# A minibinder against putative phosphoserine phosphatase 2

The surface covered by this binder, on putative phosphoserine phosphatase 2 from Xanthomonadales, combined arginine-rich loops with helices bearing aliphatic, aromatic and charged side chains. The binder, a helical protein of 92 residues, met it with its first, second and fourth helices and its C-terminal residue.

Target sequence: MIGKHVGIDLLRHGDTGQRSYRGQLDDPLSALGWSQLRAAIFGRSWDAIVTSPLRRCAEFAQDLARARRVPLRVDPRLVEYHFGKWQGVPIETLAKDQGDALGRFWSDPVAHPPPGGEAFADFRDRLCAGLNDVAEAAQTQRVLVVTHGGVIRLLRCEAEGRDFGEMANIDVPHASLHPLHWAAPSGAQASA

Starting binder sequence: MPSDDDLTDDERFERRMALLAAARDEWARENGVDDEELNRLTKEYLGIKAAGLSSSSFSPSLASLVRALSEVAESEEEIELFFIILAMELWN

Predicted complex (target, then binder):
Amino acid sequence: MIGKHVGIDLLRHGDTGQRSYRGQLDDPLSALGWSQLRAAIFGRSWDAIVTSPLRRCAEFAQDLARARRVPLRVDPRLVEYHFGKWQGVPIETLAKDQGDALGRFWSDPVAHPPPGGEAFADFRDRLCAGLNDVAEAAQTQRVLVVTHGGVIRLLRCEAEGRDFGEMANIDVPHASLHPLHWAAPSGAQASA
Amino acid sequence: MPSDDDLTDDERFERRMALLAAARDEWARENGVDDEELNRLTKEYLGIKAAGLSSSSFSPSLASLVRALSEVAESEEEIELFFIILAMELWN
Repeated sequence: MIGKHVGIDLLRHGDTGQRSYRGQLDDPLSALGWSQLRAAIFGRSWDAIVTSPLRRCAEFAQDLARARRVPLRVDPRLVEYHFGKWQGVPIETLAKDQGDALGRFWSDPVAHPPPGGEAFADFRDRLCAGLNDVAEAAQTQRVLVVTHGGVIRLLRCEAEGRDFGEMANIDVPHASLHPLHWAAPSGAQASA
Repeated sequence: MPSDDDLTDDERFERRMALLAAARDEWARENGVDDEELNRLTKEYLGIKAAGLSSSSFSPSLASLVRALSEVAESEEEIELFFIILAMELWN
């Protein structure tokens, strides 16, 4: 019997002061980013924290875990989508040089990844595996997952049964907090 | 003559994007449009542009939004860049 509900909240990192696709580039938070995150967690508490290893997530998560005296786990499966050759290219340059490719990516990111970008199936599979582990470990705990915009969009689509073409329609501003109803797998595989 | 208070290229860019964002937000309030619909409109704009289609292909809501943005934008290119930045922020 489970009258208890697994409480998972997803938190997008704060501002980094960058105007390009960062993906897996390892930027620190800006001063604004820190302020956004401190405001976002005000008056809230969690029993454990899981974080992307990228600095814009992990530095805040480490600070919060220390301040709240709660366990912290780093999960590399929670890093942002790898944007391939677009990572770090100033957005104005990318718009002028590859505006059509940007539009196609936006319309259907599964079919039109950035050049050298992460395969969408790999992105989805690593995120689902990471969240399955969070849900299995959480039991009755409230868990904060500190991660990225693309990650939150995908996980919300997966959890809500939405088509992944809808990912761009989900509003995930910096330091936004997203409650997630993630079902841990009930019996992974029947063993003989 | 004027002081050293002239905006840098980055500061001017941020101010331009903030003006466009304010116009979009005002339009959204006036039209009862929520953030999920605004994101859909961003996707629609960029998909139509990527297909090489003209503004005559915009839905009525998108055409209305683009008209509102045109009142503060310096060019159609600035509006396109605004939507590209919105799309980038939705994924970053």

All structures and binding effects described here were predicted by computation, and none was measured. Each variant was made from, and compared with, the best design up to that point, called the parent. Mutations always refer to the binder, and target residues are identified as such.

## Helices 2 and 4 against the target's helices

The binder with E77L and L81A was predicted to underperform its parent, the starting design. Both positions lay in helix 4, where E77 had made no lasting contact with the target and L81 had rested against target E92. The variant could not be placed reliably on the target, so its contacts were unknown. Shortening a side chain at the interface was a plausible cause, though E77L may have contributed.

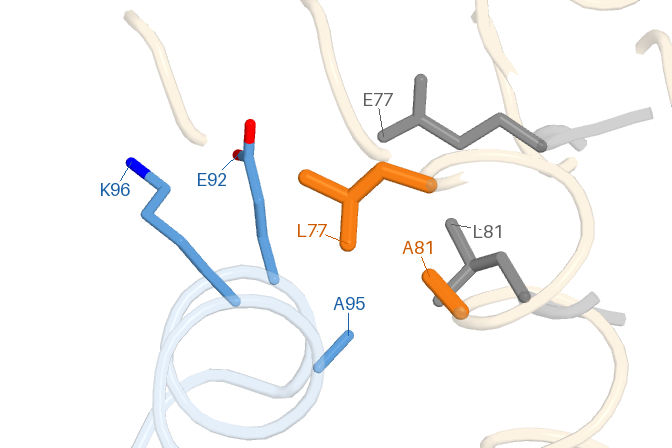
E77L and L81A near target E92, A95 and K96, with old side chains in gray, new ones in orange and target residues in blue. The close-ups each come from a single predicted structure, whose polar contacts are dashed; the description keeps to bonds found in a majority of the models.

The predicted affinity of the K43R and L46S variant seemed about the same as the parent's. In helix 2, K43 had touched target S107 and hydrogen-bonded to the backbone of target G165. Arginine instead lay against target A168 and bonded to target N169, while serine at 46 kept the leucine's contact with target W106. One polar attachment apparently stood in for another, and the parent was retained.

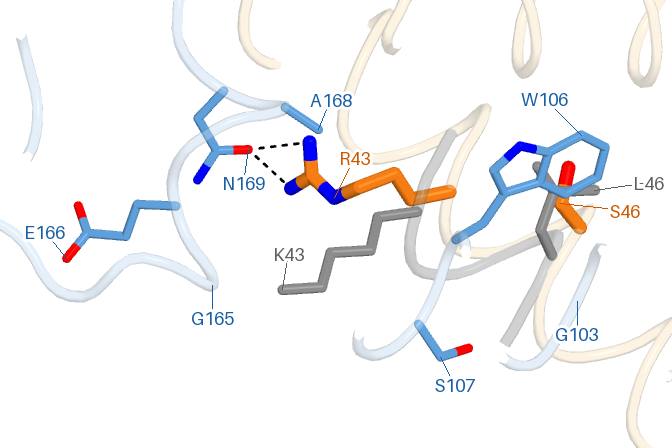
K43R and L46S with target W106, S107, G165, A168 and N169.

With A87I and E89D in place, modelled binding was about as strong as the parent's. Isoleucine at 87 in helix 4 met target W106, as alanine had. E89 had only grazed target R12, R153 and H174, whereas D89 bonded to target R12 through its backbone. Binder N92 also gained a backbone hydrogen bond to target H13. The added bonds brought no evident advantage, and neither mutation was kept.

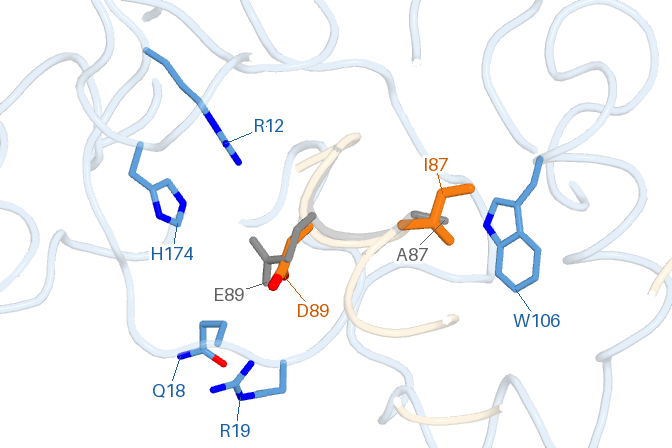
A87I and E89D with target R12, W106 and H174.

A87Y with M88S: no real change in predicted binding. Tyrosine extended the reach of position 87 from target W106 to target F105 and A168 as well. Serine at 88 preserved the methionine's contacts with target Y21 and I91 but gave up target R19 and S20. A gain at one position may have offset a loss at its neighbor. The starting design remained the parent.

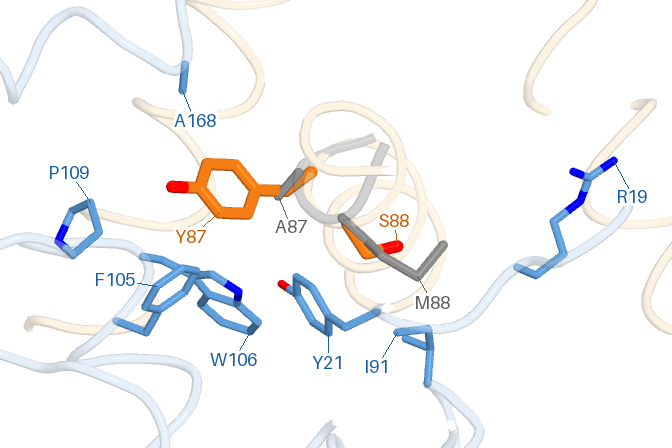
A87Y and M88S among target R19, Y21, I91, F105, W106 and A168.

## The C-terminal end and the patch around target I91

The computed result for E89H and N92K was much weaker binding, and the pair was dropped. The binder's terminal N92 had nestled against target Y21 and R22, bonding to the backbone of target S20 and R22 and, through its own backbone, to target R12. E89 had been only marginally involved. No dependable bound arrangement emerged for the variant, but a long, positive lysine would probably fit poorly among these arginines.

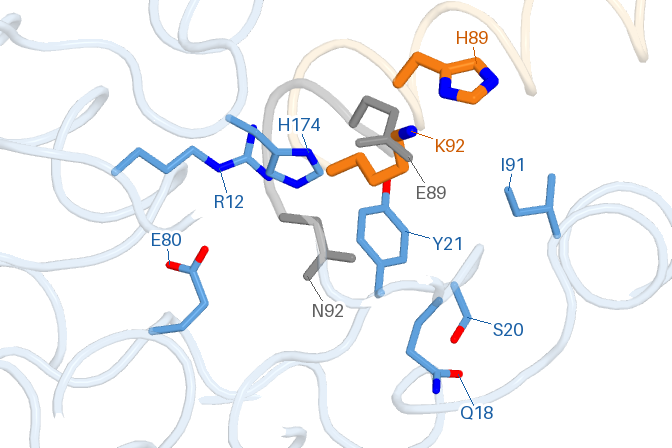
E89H and N92K with target R12, S20, Y21 and H174.

The binder with I85Y and L90A was predicted to outbind the parent by a wide margin, and it became the new parent. Tyrosine at 85 retained the isoleucine's contact with target I91. Alanine at 90 kept the backbone hydrogen bond to target R153, but sat against target W106 where leucine had leaned on the arginine.

Elsewhere, binder F13 reached target I91, binder N39 bonded to target D171, and binder A50 met target D100. Binder L46 lost target W106, and binder W91 lost target P109. These scattered changes suggested that a smaller residue at 90 let the binder settle differently, although the two mutations were never tested apart.

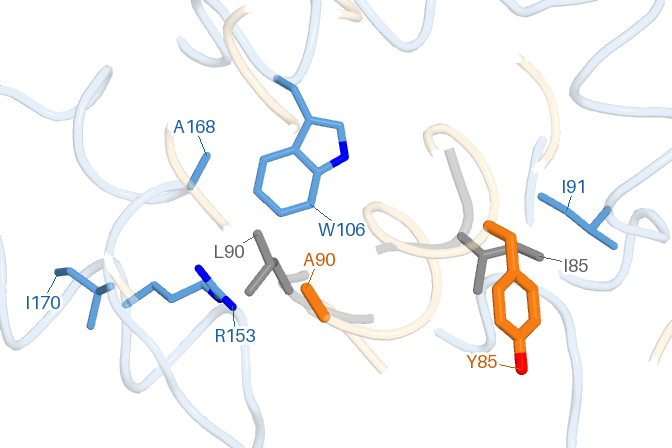
I85Y and L90A with target I91, W106 and R153.

The R40K and L81R variant appeared to have far lower predicted affinity than the parent and was set aside. Position 40 in helix 2 still touched target N169, position 81 still touched target E92, and binder L46 regained target W106. The contacts therefore did not explain the loss. One possibility was the cost of bringing a charged group near the nonpolar target I91 and A95 without forming a salt bridge.

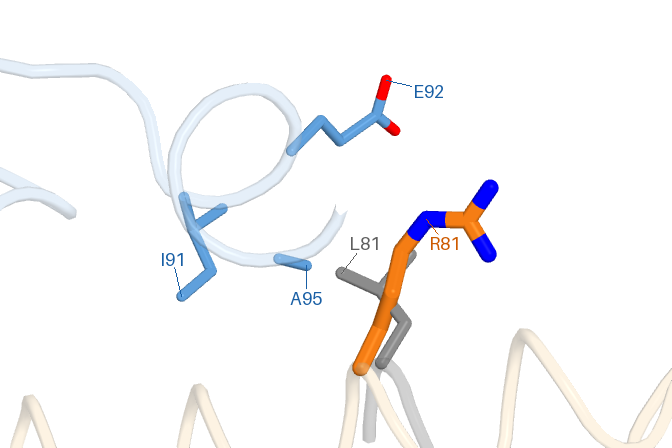
L81R beside target I91, E92 and A95.

E14D with L81F: a better binder by prediction, and the next parent. In helix 1, the shorter aspartate maintained the glutamate's salt bridge to target R19. Where leucine at 81 had met only target E92, phenylalanine spread across target I91, E92 and A95, while binder F13 withdrew from target I91. Broader coverage of this partly nonpolar patch was a reasonable explanation, though E14D could have shared in the gain.

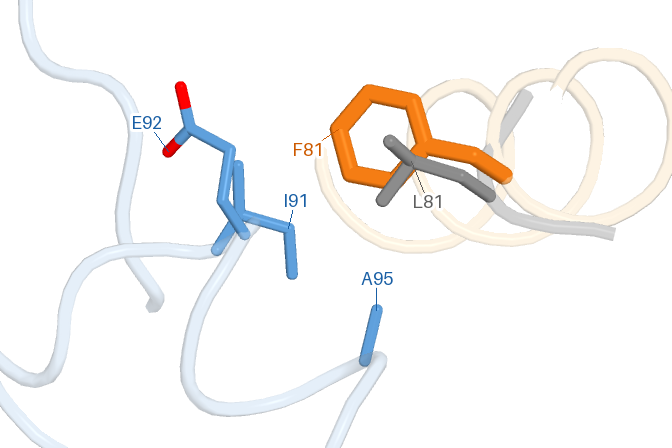
L81F beside target I91, E92 and A95.

With F81N and N92E in place, binding was predicted to be far weaker than for the parent, which was retained. Asparagine at 81 scarcely reached the patch that phenylalanine had covered. At the binder's terminus, glutamate lost the asparagine's bonds to the backbone of target Q18 and S20. It gained others, including bonds to target G23 and G149 and a salt bridge to target R56, but lay close to the like charge of target E80. That repulsion, the uncovered patch, or both may have outweighed the new interactions.

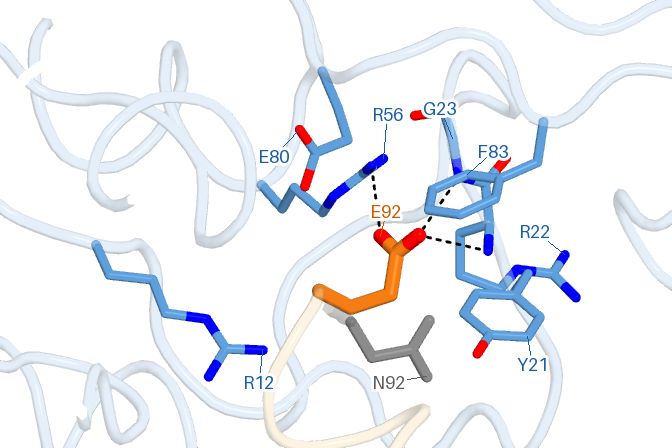
N92E among target R12, Y21, R22, G23, R56 and E80.

Calculation gave much weaker binding for K43R and N92V, and neither was carried forward. Arginine at 43 stayed with target S107 and G165 but lost the lysine's contacts with target W106 and A168. Valine at 92 bonded through its backbone to target R12 and H174, but lacked the asparagine's bonds to target H13 and to the backbone of target Q18, S20 and R22. Since K43R had been tolerated in another pairing, loss of the asparagine's amide was the likelier cause.

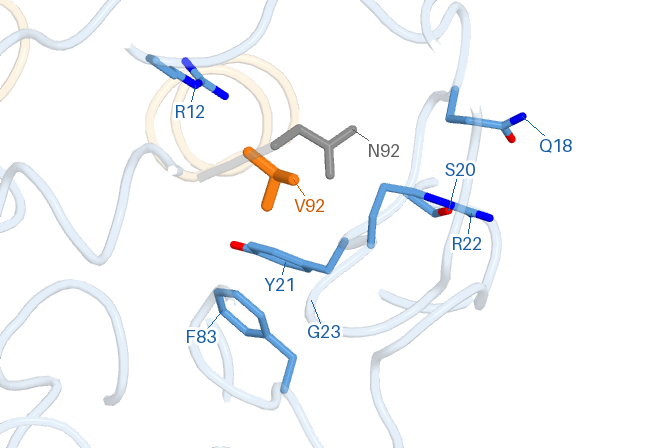
N92V among target R12, Q18, S20, Y21 and R22.

## Along helix 4 and the flanking helix 2

The binder with D35P and I84H outbound the parent in the predictions and took its place. In helix 2, D35 had sat close to another carboxylate, target D171, and proline kept that contact without the charge. In helix 4, I84 had touched target I91 and A95, whereas histidine lay along target A95, G99 and L102. Relief of repulsion and the new seating of the ring were both credible contributors.

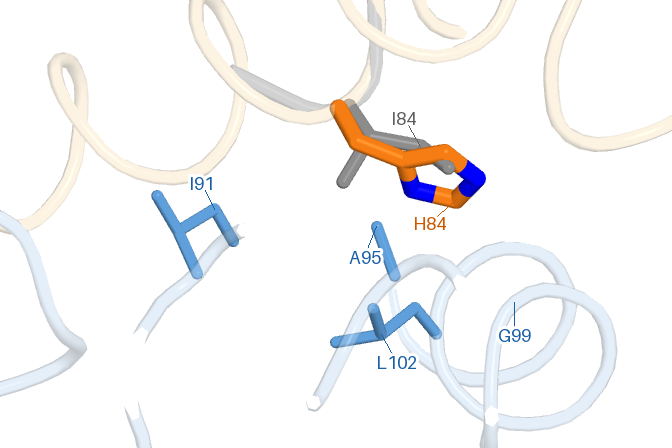
I84H with target I91, A95, G99 and L102.

For the N39F and M88Y variant, computed affinity appeared far lower than the parent's, so the parent stood. Phenylalanine at 39 touched target W106, A168 and N169, but could not replace the asparagine's hydrogen bonds to target D171 and the backbone of target N169. Tyrosine at 88 kept the methionine's neighbors and added bonds to the backbone of target Q18 and R19. Among other losses, binder E89 released target R12 and binder A90 left target W106. The bulky rings may have disturbed the fit while sacrificing a polar anchor.

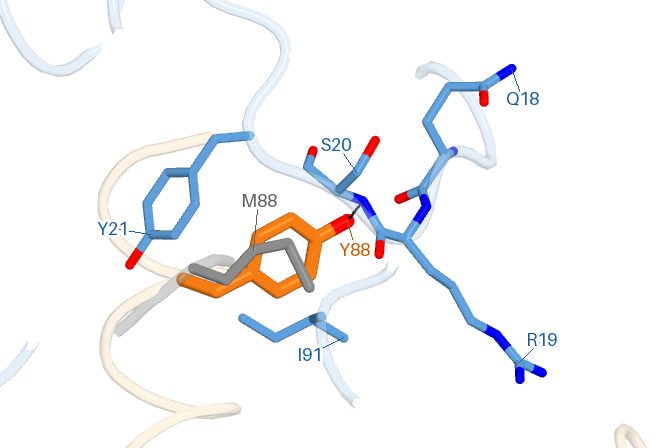
M88Y with target Q18, R19, S20, Y21 and I91.

With M88I and N92G in place, expected binding fell far below the parent's, and the variant was discarded. Isoleucine at 88 held target S20, Y21 and I91 but not target R19. Glycine kept the backbone bond to target H13 and lost those to target Q18, S20 and R22. This again pointed to the asparagine side chain, without excluding a cost from M88I.

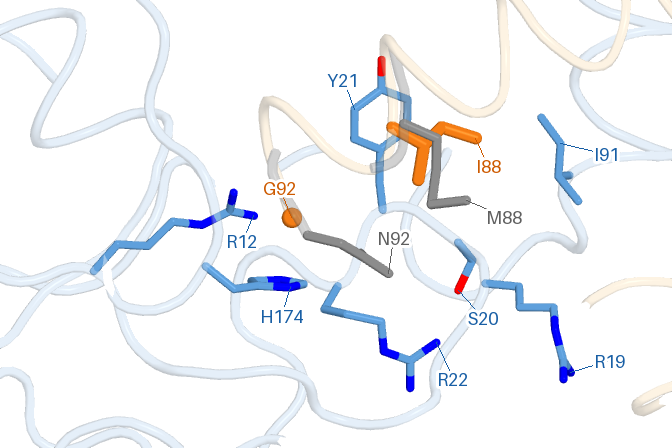
M88I and N92G with target R19, S20, Y21, R22 and I91.

A50G with E89I: essentially no change in predicted binding, and no change of parent. A50 in helix 2 had rested on target D100 and G103, while glycine only brushed target D100 and R104. Isoleucine at 89 kept the bond to target R12, which was made by the binder's backbone and so presumably needed no particular side chain. Nearby, binder W91 traded target F105 for R153, and binder N92 traded a bond to target R22 for one to target H174.

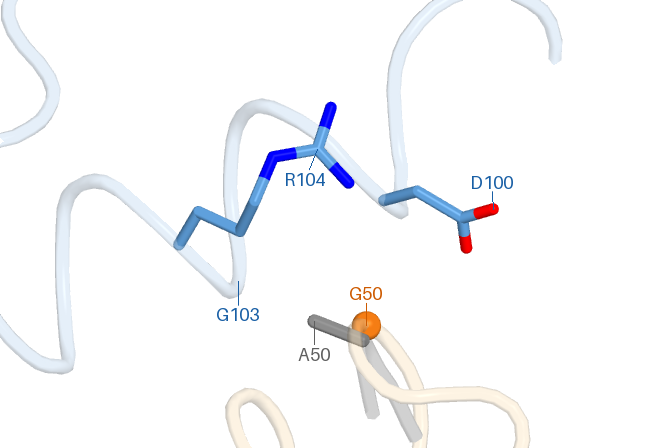
A50G near target D100, G103 and R104.

Computed binding for P35R and F81I was practically unaltered, and the parent was kept. Arginine at 35 added a salt bridge to target D171, which proline had merely touched. Isoleucine at 81 met target E92 but no longer target I91 or A95. Binder F13 and H84 picked up target I91, and binder E77 paired with target K96. These gains may have balanced the loss of the aromatic ring.

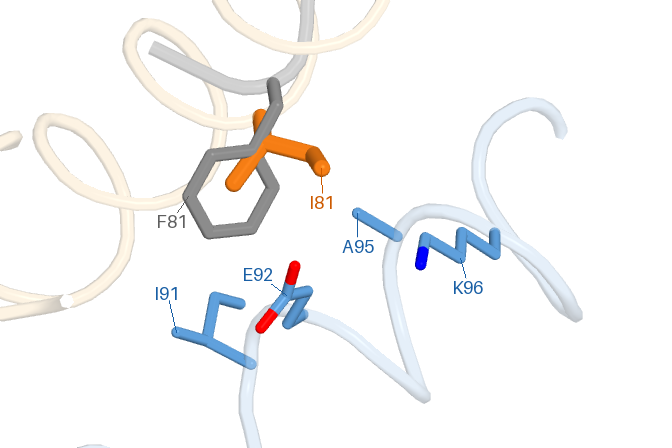
F81I with target I91, E92, A95 and K96.

## The interface as a whole

The best design carried E14D, D35P, L81F, I84H, I85Y and L90A. It was predicted to bind far better than the starting design, and its interface was modelled with confidence.

Final binder sequence: MPSDDDLTDDERFDRRMALLAAARDEWARENGVDPEELNRLTKEYLGIKAAGLSSSSFSPSLASLVRALSEVAESEEEIEFFFHYLAMEAWN

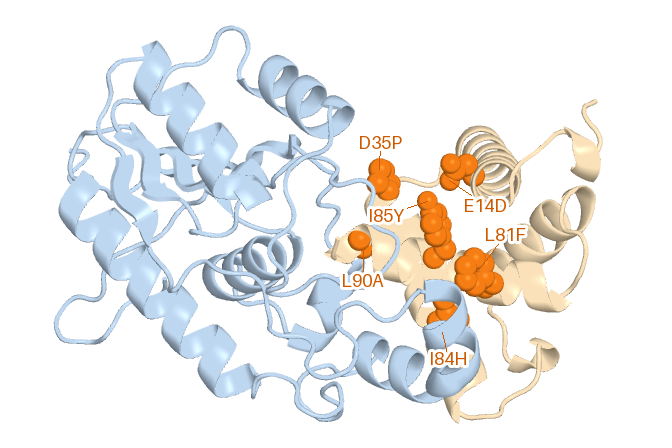
The whole final complex, with the target in pale blue, the binder in pale orange and side chains that differ from the start as orange spheres.

The predictions favored a binder anchored by helix 4 and its terminus. Binder W91, never varied, lay among target Y21, F83, F105, W106 and M167, while binder N92 hydrogen-bonded to the backbone of a target loop. Around them, the favored combination had a large hydrophobic residue at 81, histidine at 84, tyrosine at 85, methionine at 88 and a small alanine at 90. On the flanks it had acidic residues at 10 and 14 for target R19 and at 36 for target R162, a hydrogen-bonding side chain at 39, and no negative charge at 35. Binder positions 43, 46, 50, 87 and 89 each tolerated some change.

Because mutations came in pairs, these preferences remained inferences. The predictions weighed against a very small, polar or charged residue at 81, against bulky aromatics at 39 and 88 together, and most consistently against replacing the asparagine at 92.